Nanobody design against a multi-sensor hybrid histidine kinase from Pseudomonadota

Target sequence, possibly a single domain of the protein: MSDADLNLLPLIDDEVIVELRDVMEDGFAELINIFLQDLPVQIEQLQGAIAQGNADDLYRVAHKLKSGCGSIGAPRLTELVRRLEQAGRQKTLEGAVELLRQAETVAGETVAGLQAQLN

Starting nanobody, numbered sequentially rather than by an antibody scheme: QVQLVESGGGLAKPGGSLRLSCVATGTSIKMFLLGWYRQAPGKDRELVAEITLNGGAEYADSVKGRFTISRDDAKNAVYLQMSDLKSEDTAVYYCNIEPLYDGALDVEEDEYWGQGTRVTVSS

A model of the two together, with the target as the first chain:
Amino acid sequence: MSDADLNLLPLIDDEVIVELRDVMEDGFAELINIFLQDLPVQIEQLQGAIAQGNADDLYRVAHKLKSGCGSIGAPRLTELVRRLEQAGRQKTLEGAVELLRQAETVAGETVAGLQAQLN
Amino acid sequence: QVQLVESGGGLAKPGGSLRLSCVATGTSIKMFLLGWYRQAPGKDRELVAEITLNGGAEYADSVKGRFTISRDDAKNAVYLQMSDLKSEDTAVYYCNIEPLYDGALDVEEDEYWGQGTRVTVSS
């Protein structure tokens, strides 16, 4: 059991979004679209690592995705990816399939939240 | 060609300070995950610190409170301020950059490393 309740984490962190708009200025929409294009590729790589039992690849892909999700202001997805990263680091893939299914669901919700930021 | 050039390493006494610099050429570092790694003799390379485009940083437990990573996008540089140095900080320190999002940049490598800068902490 995690120490954190996923439902307590917002899908989108408004404070991060405000800071990201300030840092990126005119490039904000482009960054969001790049993240949205990249996310399904990263999830597919997580699926592949889990299917192959490759804990090192799971760690590497999850670490990068965790950083990208954190930078875009998606704390709930970030926490699920952090758990996948931990599974890869500990070389224990029990439960990783279920974590990935949860991450895929939260990723869909996160995509919708980020698309709303482009208005 | 993307290149990373580290500098600022050297000899320090316990309790001393050093500032490592890494300057990138051939790409903007803006949408990269920027990091410092280190490798002591006979040990695996380990993450020391990472910083993202909005300034969020992570640190290895062994350096929290003593080291600070920072970035300067105008100078295309990432820094590691090392304070309260200990003998166990002796290592070669490597700068690393990795595209934060694969679609953001037209680069041929998954990540880039510098050649390293040696830090020695001895009494």

All structures and binding outcomes here were computed, not measured.

Trial 1. D102P, in CDR3, seemed to enhance predicted affinity. The binder's Asp102 had formed a salt bridge with target Lys64 and a backbone hydrogen bond to target Asp38, but had also put its negative charge beside that aspartate. Proline only grazed the area, and binder Pro99 lost its backbone hydrogen bond to Lys64. Relief of charge repulsion, or a stiffer loop, may have outweighed these losses. This variant became the running best.

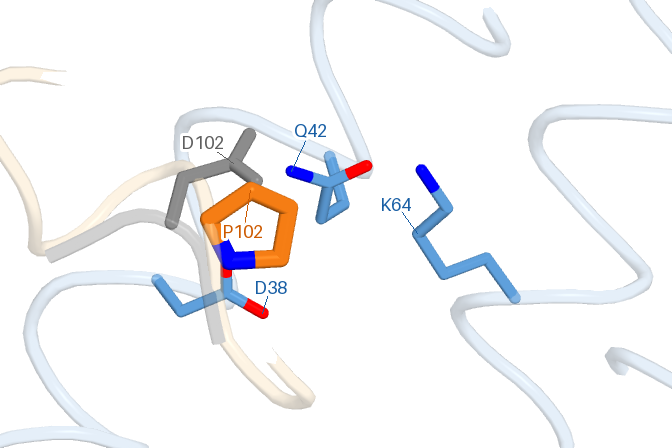
D102P with target Asp38, Gln42 and Lys64, showing the old side chain in gray, the new one in orange and target residues in blue. These views use one predicted model apiece and draw its polar contacts as dashes; the text goes by what most predictions agree on, which may be fewer bonds.

Trial 2. The E58Y and L100N variant's predicted binding fell far short of the running best. No reliable pose emerged. Previously, the binder's Glu58 in CDR2 had formed a salt bridge with target Lys66, and its Leu100 in CDR3 had rested on target Ser67 and Gly68. Losing either the charge or the nonpolar packing could have been responsible. Both replacements were dropped.

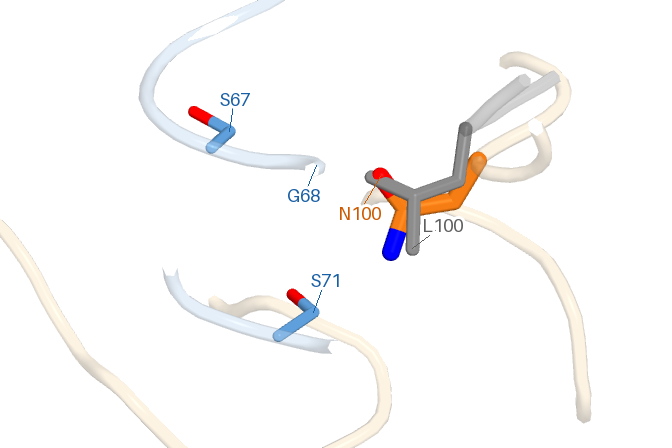
L100N laid onto the earlier design's pose, with target Ser67, Gly68 and Ser71.

Trial 3. With G103F and A104V in CDR3, the binder was predicted to hold the target more loosely. Phe103 kept glycine's backbone hydrogen bond to target Asp38 and added packing against Asp38, Val41, Gln42 and Gln45. Val104 retained alanine's contact with target Ile34 and also reached Gln37 and Asp38. The extra contacts did not explain the decline, though bulkier residues may have strained the loop. Neither was kept.

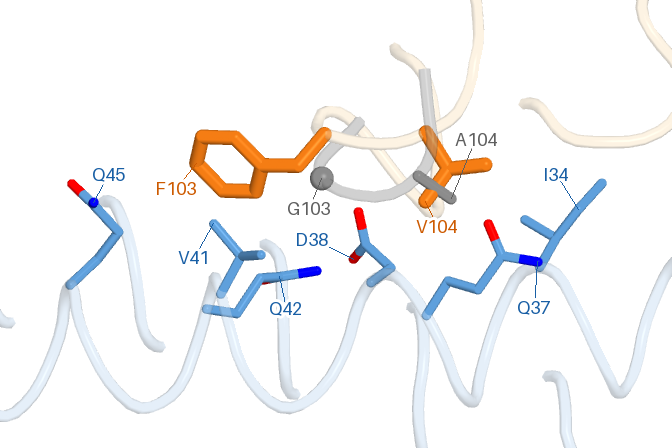
G103F and A104V with target Ile34, Gln37, Asp38, Val41, Gln42 and Gln45.

Trial 4. Y101F, in CDR3, placed below the running best in predicted binding. Like tyrosine, phenylalanine lay against target Leu31, Ile34, Phe35, Asp38 and Gly68, but it had no hydroxyl to bond with the Gly68 backbone. It apparently gave up a polar anchor without gaining any packing in return. Tyr101 stayed.

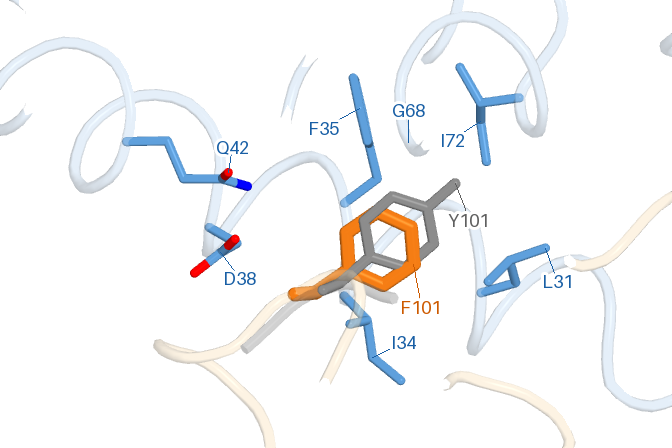
Y101F with target Leu31, Ile34, Phe35, Asp38, Gly68 and Ile72.

Trial 5. Given L53Y in CDR2, the binder was expected to bind much worse. Leucine had touched target Leu20 and Leu31. Tyrosine instead met Glu19, Leu20, Val23 and Ser71, with a hydrogen bond to the Ser71 backbone. Elsewhere, binder Met31 lost target Leu31 and Ile34, and binder Tyr101 lost target Asp38. Despite some new contacts, the larger ring may have unsettled the surrounding fit. Leu53 was retained.

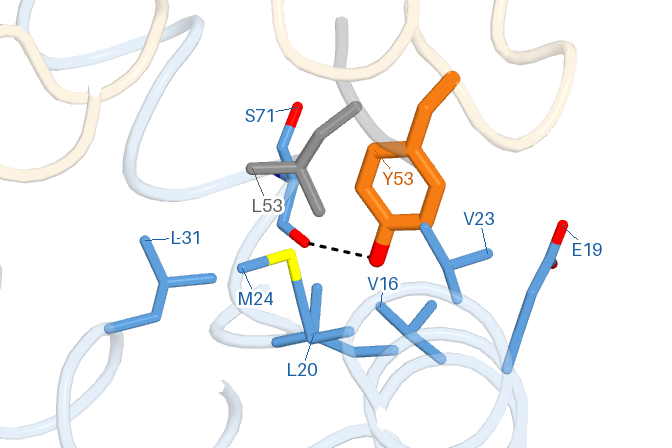
L53Y with target Glu19, Leu20, Val23, Leu31 and Ser71.

Trial 6. E50Y with E58D, both in CDR2, appeared to diminish predicted affinity sharply. The variant had no dependable pose. The binder's Glu50 had hydrogen-bonded to target His63, while its Glu58 had paired with target Lys66. Tyrosine might have crowded the first site, or the shorter aspartate might have fallen short of the lysine. The pair was discarded.

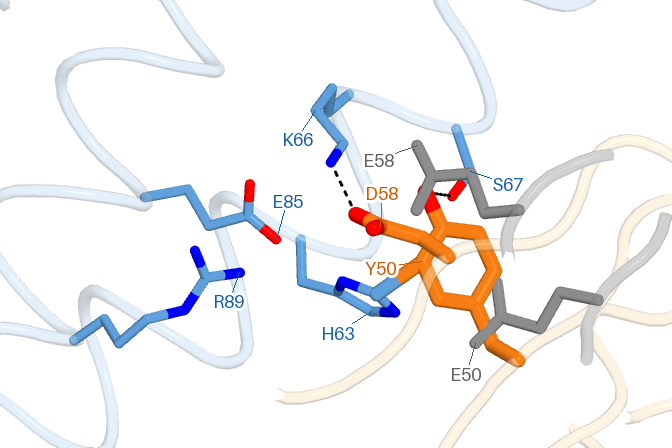
E50Y and E58D with target His63, Lys66 and Ser67.

Trial 7. The E98Q variant's predicted binding underperformed the running best. In CDR3, Glu98 had lain against target Lys64 and formed a salt bridge with it, whereas glutamine hardly reached it. Binder Met31 and Leu53 also lost contact with target Leu31. Since the two side chains are similar in size, the missing charge was the likely cause. Glu98 stayed.

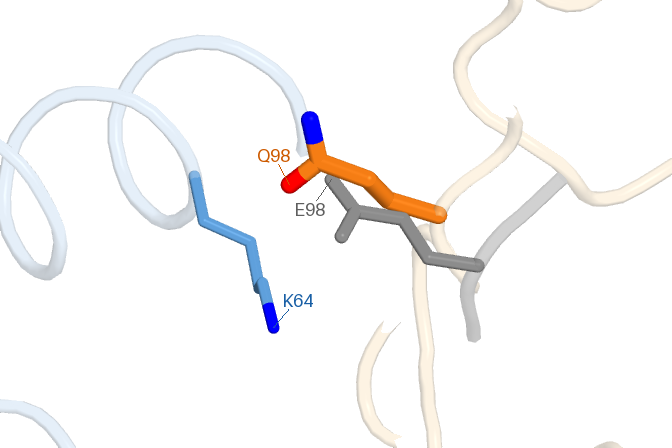
E98Q with target Lys64.

Trial 8. With Y101N, the binder was predicted to grip the target far more loosely. No credible pose was found. The binder's tyrosine had covered a largely nonpolar patch around target Leu31, Ile34 and Phe35. Asparagine can form hydrogen bonds, but it was probably too small and polar to cover this surface, and it was not kept.

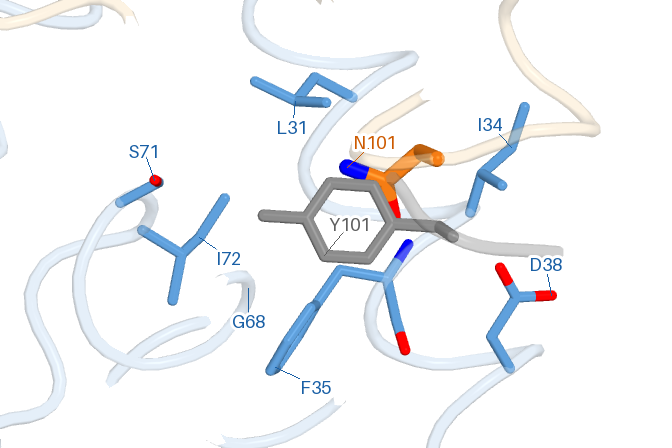
Y101N with target Leu31, Ile34, Phe35, Asp38, Gly68, Ser71 and Ile72.

Trial 9. G103P ranked far below the running best in predicted binding. Its placement on the target was uncertain. The binder's Gly103 had made a backbone hydrogen bond to target Asp38. Proline lacks an amide hydrogen and sharply restricts the backbone, so a second one directly after Pro102 may have forced an unsuitable loop shape. Glycine was retained.

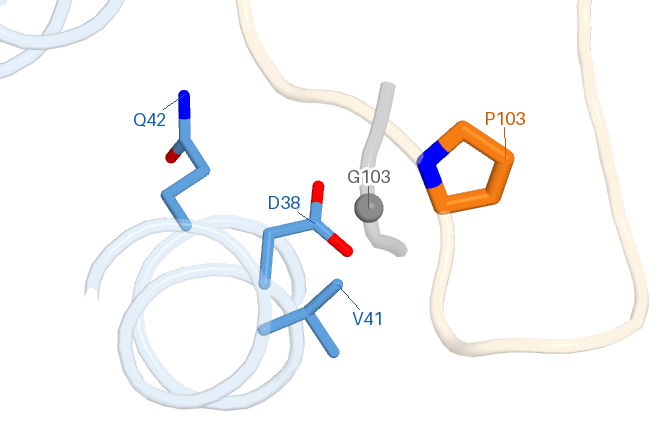
G103P with target Asp38, Val41 and Gln42.

Trial 10. Given N54T in CDR2, the binder was expected to bind better. Asparagine had simply rested on target Ser71. Threonine hydrogen-bonded to that residue's backbone and packed against target Val16, Glu19 and Leu20, a setting that plausibly suited its combination of hydroxyl and methyl. Binder Lys30 and Leu53 gained contact with target Val23, and binder Tyr101 bonded to Ser71, although Met31 and Leu53 left target Leu31. N54T joined D102P in the running best.

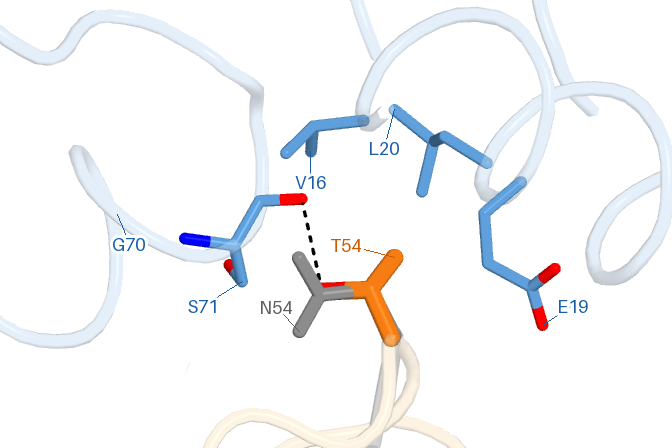
N54T with target Val16, Glu19, Leu20, Gly70 and Ser71.

Trial 11. K30L, in CDR1, seemed to reduce predicted affinity greatly. Lysine had lain along target Val23 and hydrogen-bonded to its backbone. Leucine only brushed target Met24, and binder Leu53 also lost Val23. The site appeared to favor a long side chain with a hydrogen-bond donor at its tip over a purely nonpolar one. Lys30 stayed.

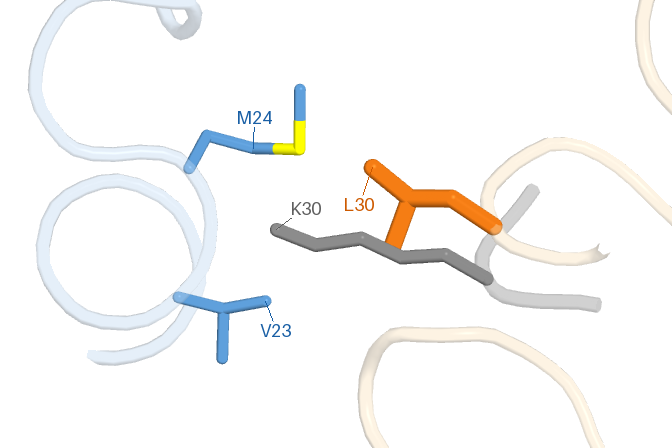
K30L with target Val23 and Met24.

Trial 12. The P99A variant's predicted binding lagged far behind the running best. Neither proline nor alanine at this CDR3 position did more than graze target Lys64, so direct contacts did not explain the result. The effect may have been indirect, since in CDR2 the binder's Thr52 and Thr54 lost their interactions with target Ser71, and Leu53 lost target Val23. The replacement was dropped.

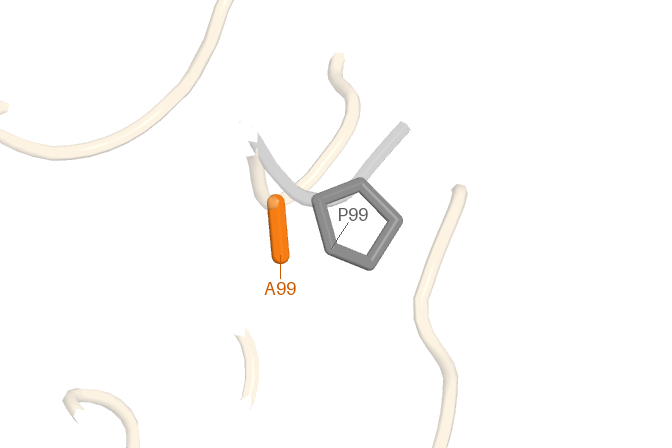
P99A, with no target residue near enough to be drawn.

Trial 13. With Y101F, now in the Thr54 background, predicted binding was much looser. Phenylalanine preserved the packing on target Leu31, Phe35, Gly68 and Ile72 but lost tyrosine's hydrogen bond to target Ser71. Binder Thr54 also lost target Val16 and its bond to the Ser71 backbone. As in trial 4, removing the hydroxyl seemed to bring too little in exchange, and tyrosine stayed.

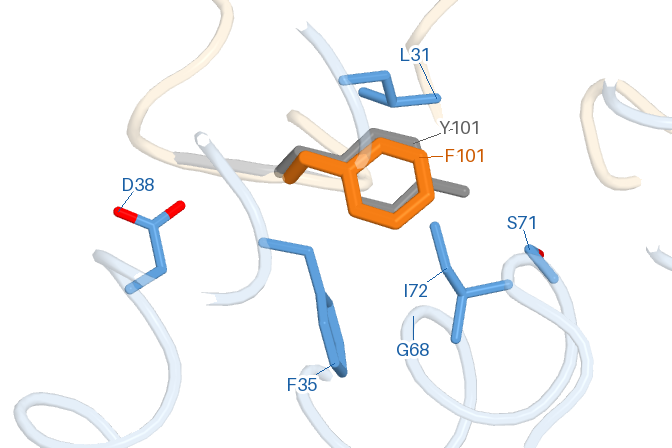
Y101F with target Leu31, Phe35, Gly68, Ser71 and Ile72.

Trial 14. D110Y, in CDR3, came out below the running best in predicted binding. Aspartate had made only marginal contact with target Lys64, and tyrosine made no lasting contact with the target. Binder Thr54 again lost its interactions with target Val16 and Ser71. The local contacts explained little, though a negative charge near Lys64 may have helped at a distance. Asp110 was kept.

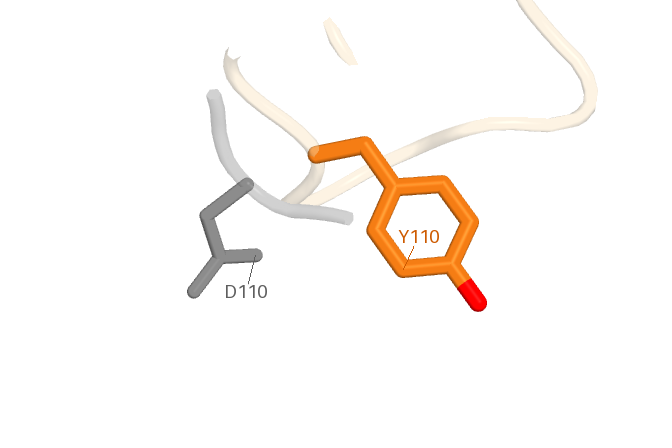
D110Y, with no target residue close enough to be shown.

Trial 15. Given T52I and T54S in CDR2, the binder was expected to bind worse. Ile52 extended threonine's contact with target Ser71 to Ser67 and Gly70. Ser54 touched Ser71 and bonded to the Gly70 backbone, but gave up Val16, Glu19 and Leu20. Binder Lys30, Met31 and Leu53 also shifted, losing packing on target Val23 or Met24, while the latter two regained target Leu31. The missing methyl at position 54 was a plausible cause, but it was not tested alone. Neither replacement was kept.

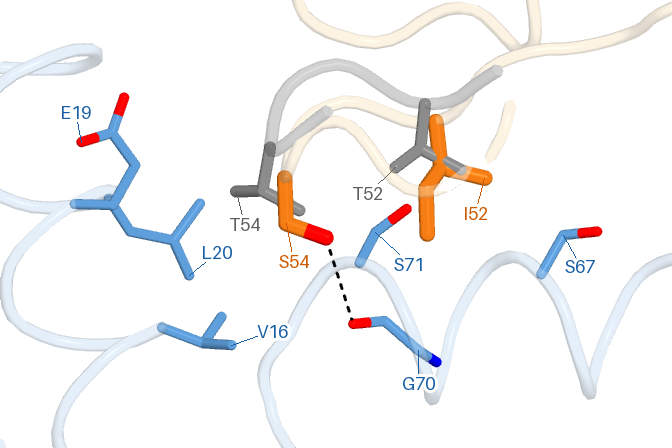
T52I and T54S with target Val16, Glu19, Leu20, Ser67, Gly70 and Ser71.

Trial 16. P99D with Y101W seemed to enhance predicted affinity greatly. Trp101 packed against target Leu31, Phe35, Ser71 and Ile72, without tyrosine's hydrogen bond to Ser71 or its contact with Gly68. Asp99, like proline, scarcely met target Lys64. Binder Leu53 moved from target Val23 to Ser71, binder Leu100 moved from target Gly68 to Lys64, and binder Gly103 lost its bond to target Asp38.

The broader ring may have filled the nonpolar patch well enough to need no hydroxyl, and Asp99 may have added longer-range attraction to Lys64. Their contributions could not be separated, and both entered the running best.

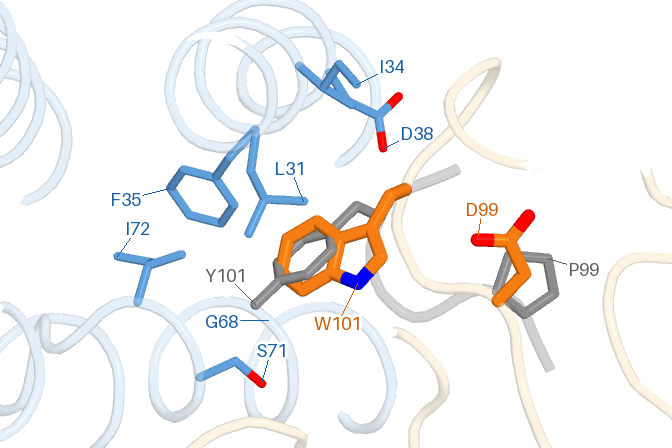
P99D and Y101W with target Leu31, Phe35, Asp38, Gly68, Ser71 and Ile72.

Trial 17. The variant with L33H in CDR1 and T52S in CDR2 fell far short of the running best in predicted binding. Leu33 had rested on target Ser67, whereas histidine hydrogen-bonded to target Ser71. Ser52 lost threonine's packing on Ser71 and found no steady partner. The pose shifted, separating binder Lys30 from target Val23 and breaking binder Glu50's bond to target His63. The original side chains may have helped seat the binder, and both were retained.

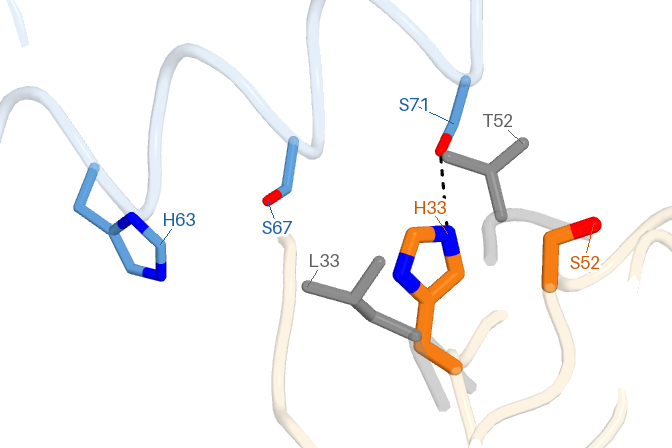
L33H and T52S with target His63, Ser67 and Ser71.

Trial 18. With E50Y and E58P, the binder was predicted to bind far more loosely. It had no trustworthy pose. The replacements removed the glutamates that had engaged target His63 and Lys66, and proline may also have distorted the binder's backbone. E50Y was shared with trial 6, but was never tested alone, so its part remained uncertain. The running best was unchanged.

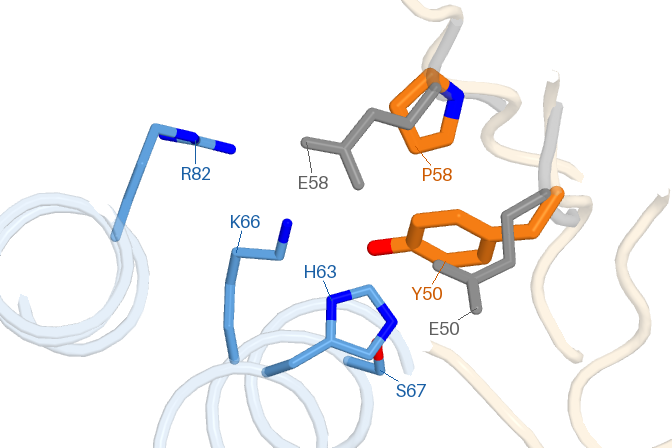
E50Y and E58P laid onto the earlier design's pose, with target His63, Lys66, Ser67 and Arg82.

The best design overall came from trial 16 and carried N54T, P99D, Y101W and D102P. It was predicted to bind far better than the starting nanobody, with a confidently modelled interface.

Final sequence: QVQLVESGGGLAKPGGSLRLSCVATGTSIKMFLLGWYRQAPGKDRELVAEITLTGGAEYADSVKGRFTISRDDAKNAVYLQMSDLKSEDTAVYYCNIEDLWPGALDVEEDEYWGQGTRVTVSS

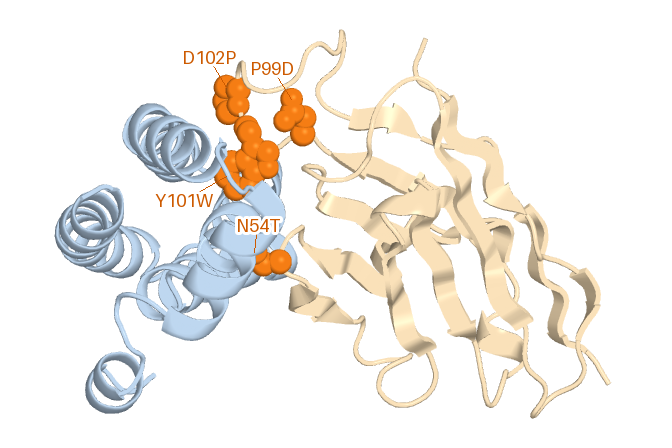
The whole final complex, with the target in pale blue, the binder in pale orange and side chains that differ from the start as orange spheres.

For this helical target surface, the predictions favored a large aromatic residue at binder position 101, over target Leu31, Phe35 and Ile72. Tryptophan, introduced together with Asp99, fared best, while phenylalanine and especially asparagine fell below tyrosine. Beside it, the favored design had compact side chains, with Thr52, Leu53 and Thr54 gathered around target Ser71, the latter two reaching target Leu20, and Leu33 and Leu100 resting on target Ser67. Binder Lys30 supplied a long hydrogen-bond donor for the backbone of target Val23, with binder Met31 against target Met24.

The predictions also favored acidic residues toward the target's His63, Lys64 and Lys66. Single replacements supported keeping binder Glu98 and Asp110, while the evidence for Glu50 and Glu58 came only from paired changes. Next to target Asp38, neutral proline was preferred to aspartate at binder position 102, followed by small residues at 103 and 104.

The changes to avoid, by these predictions, were tyrosine at binder position 53, leucine at 30, alanine at 99, proline at 103 and added bulk at 103 and 104 together. Several disfavored variants gained local contacts while disturbing others, so the predictions favored replacements that suited the fit of the interface as a whole.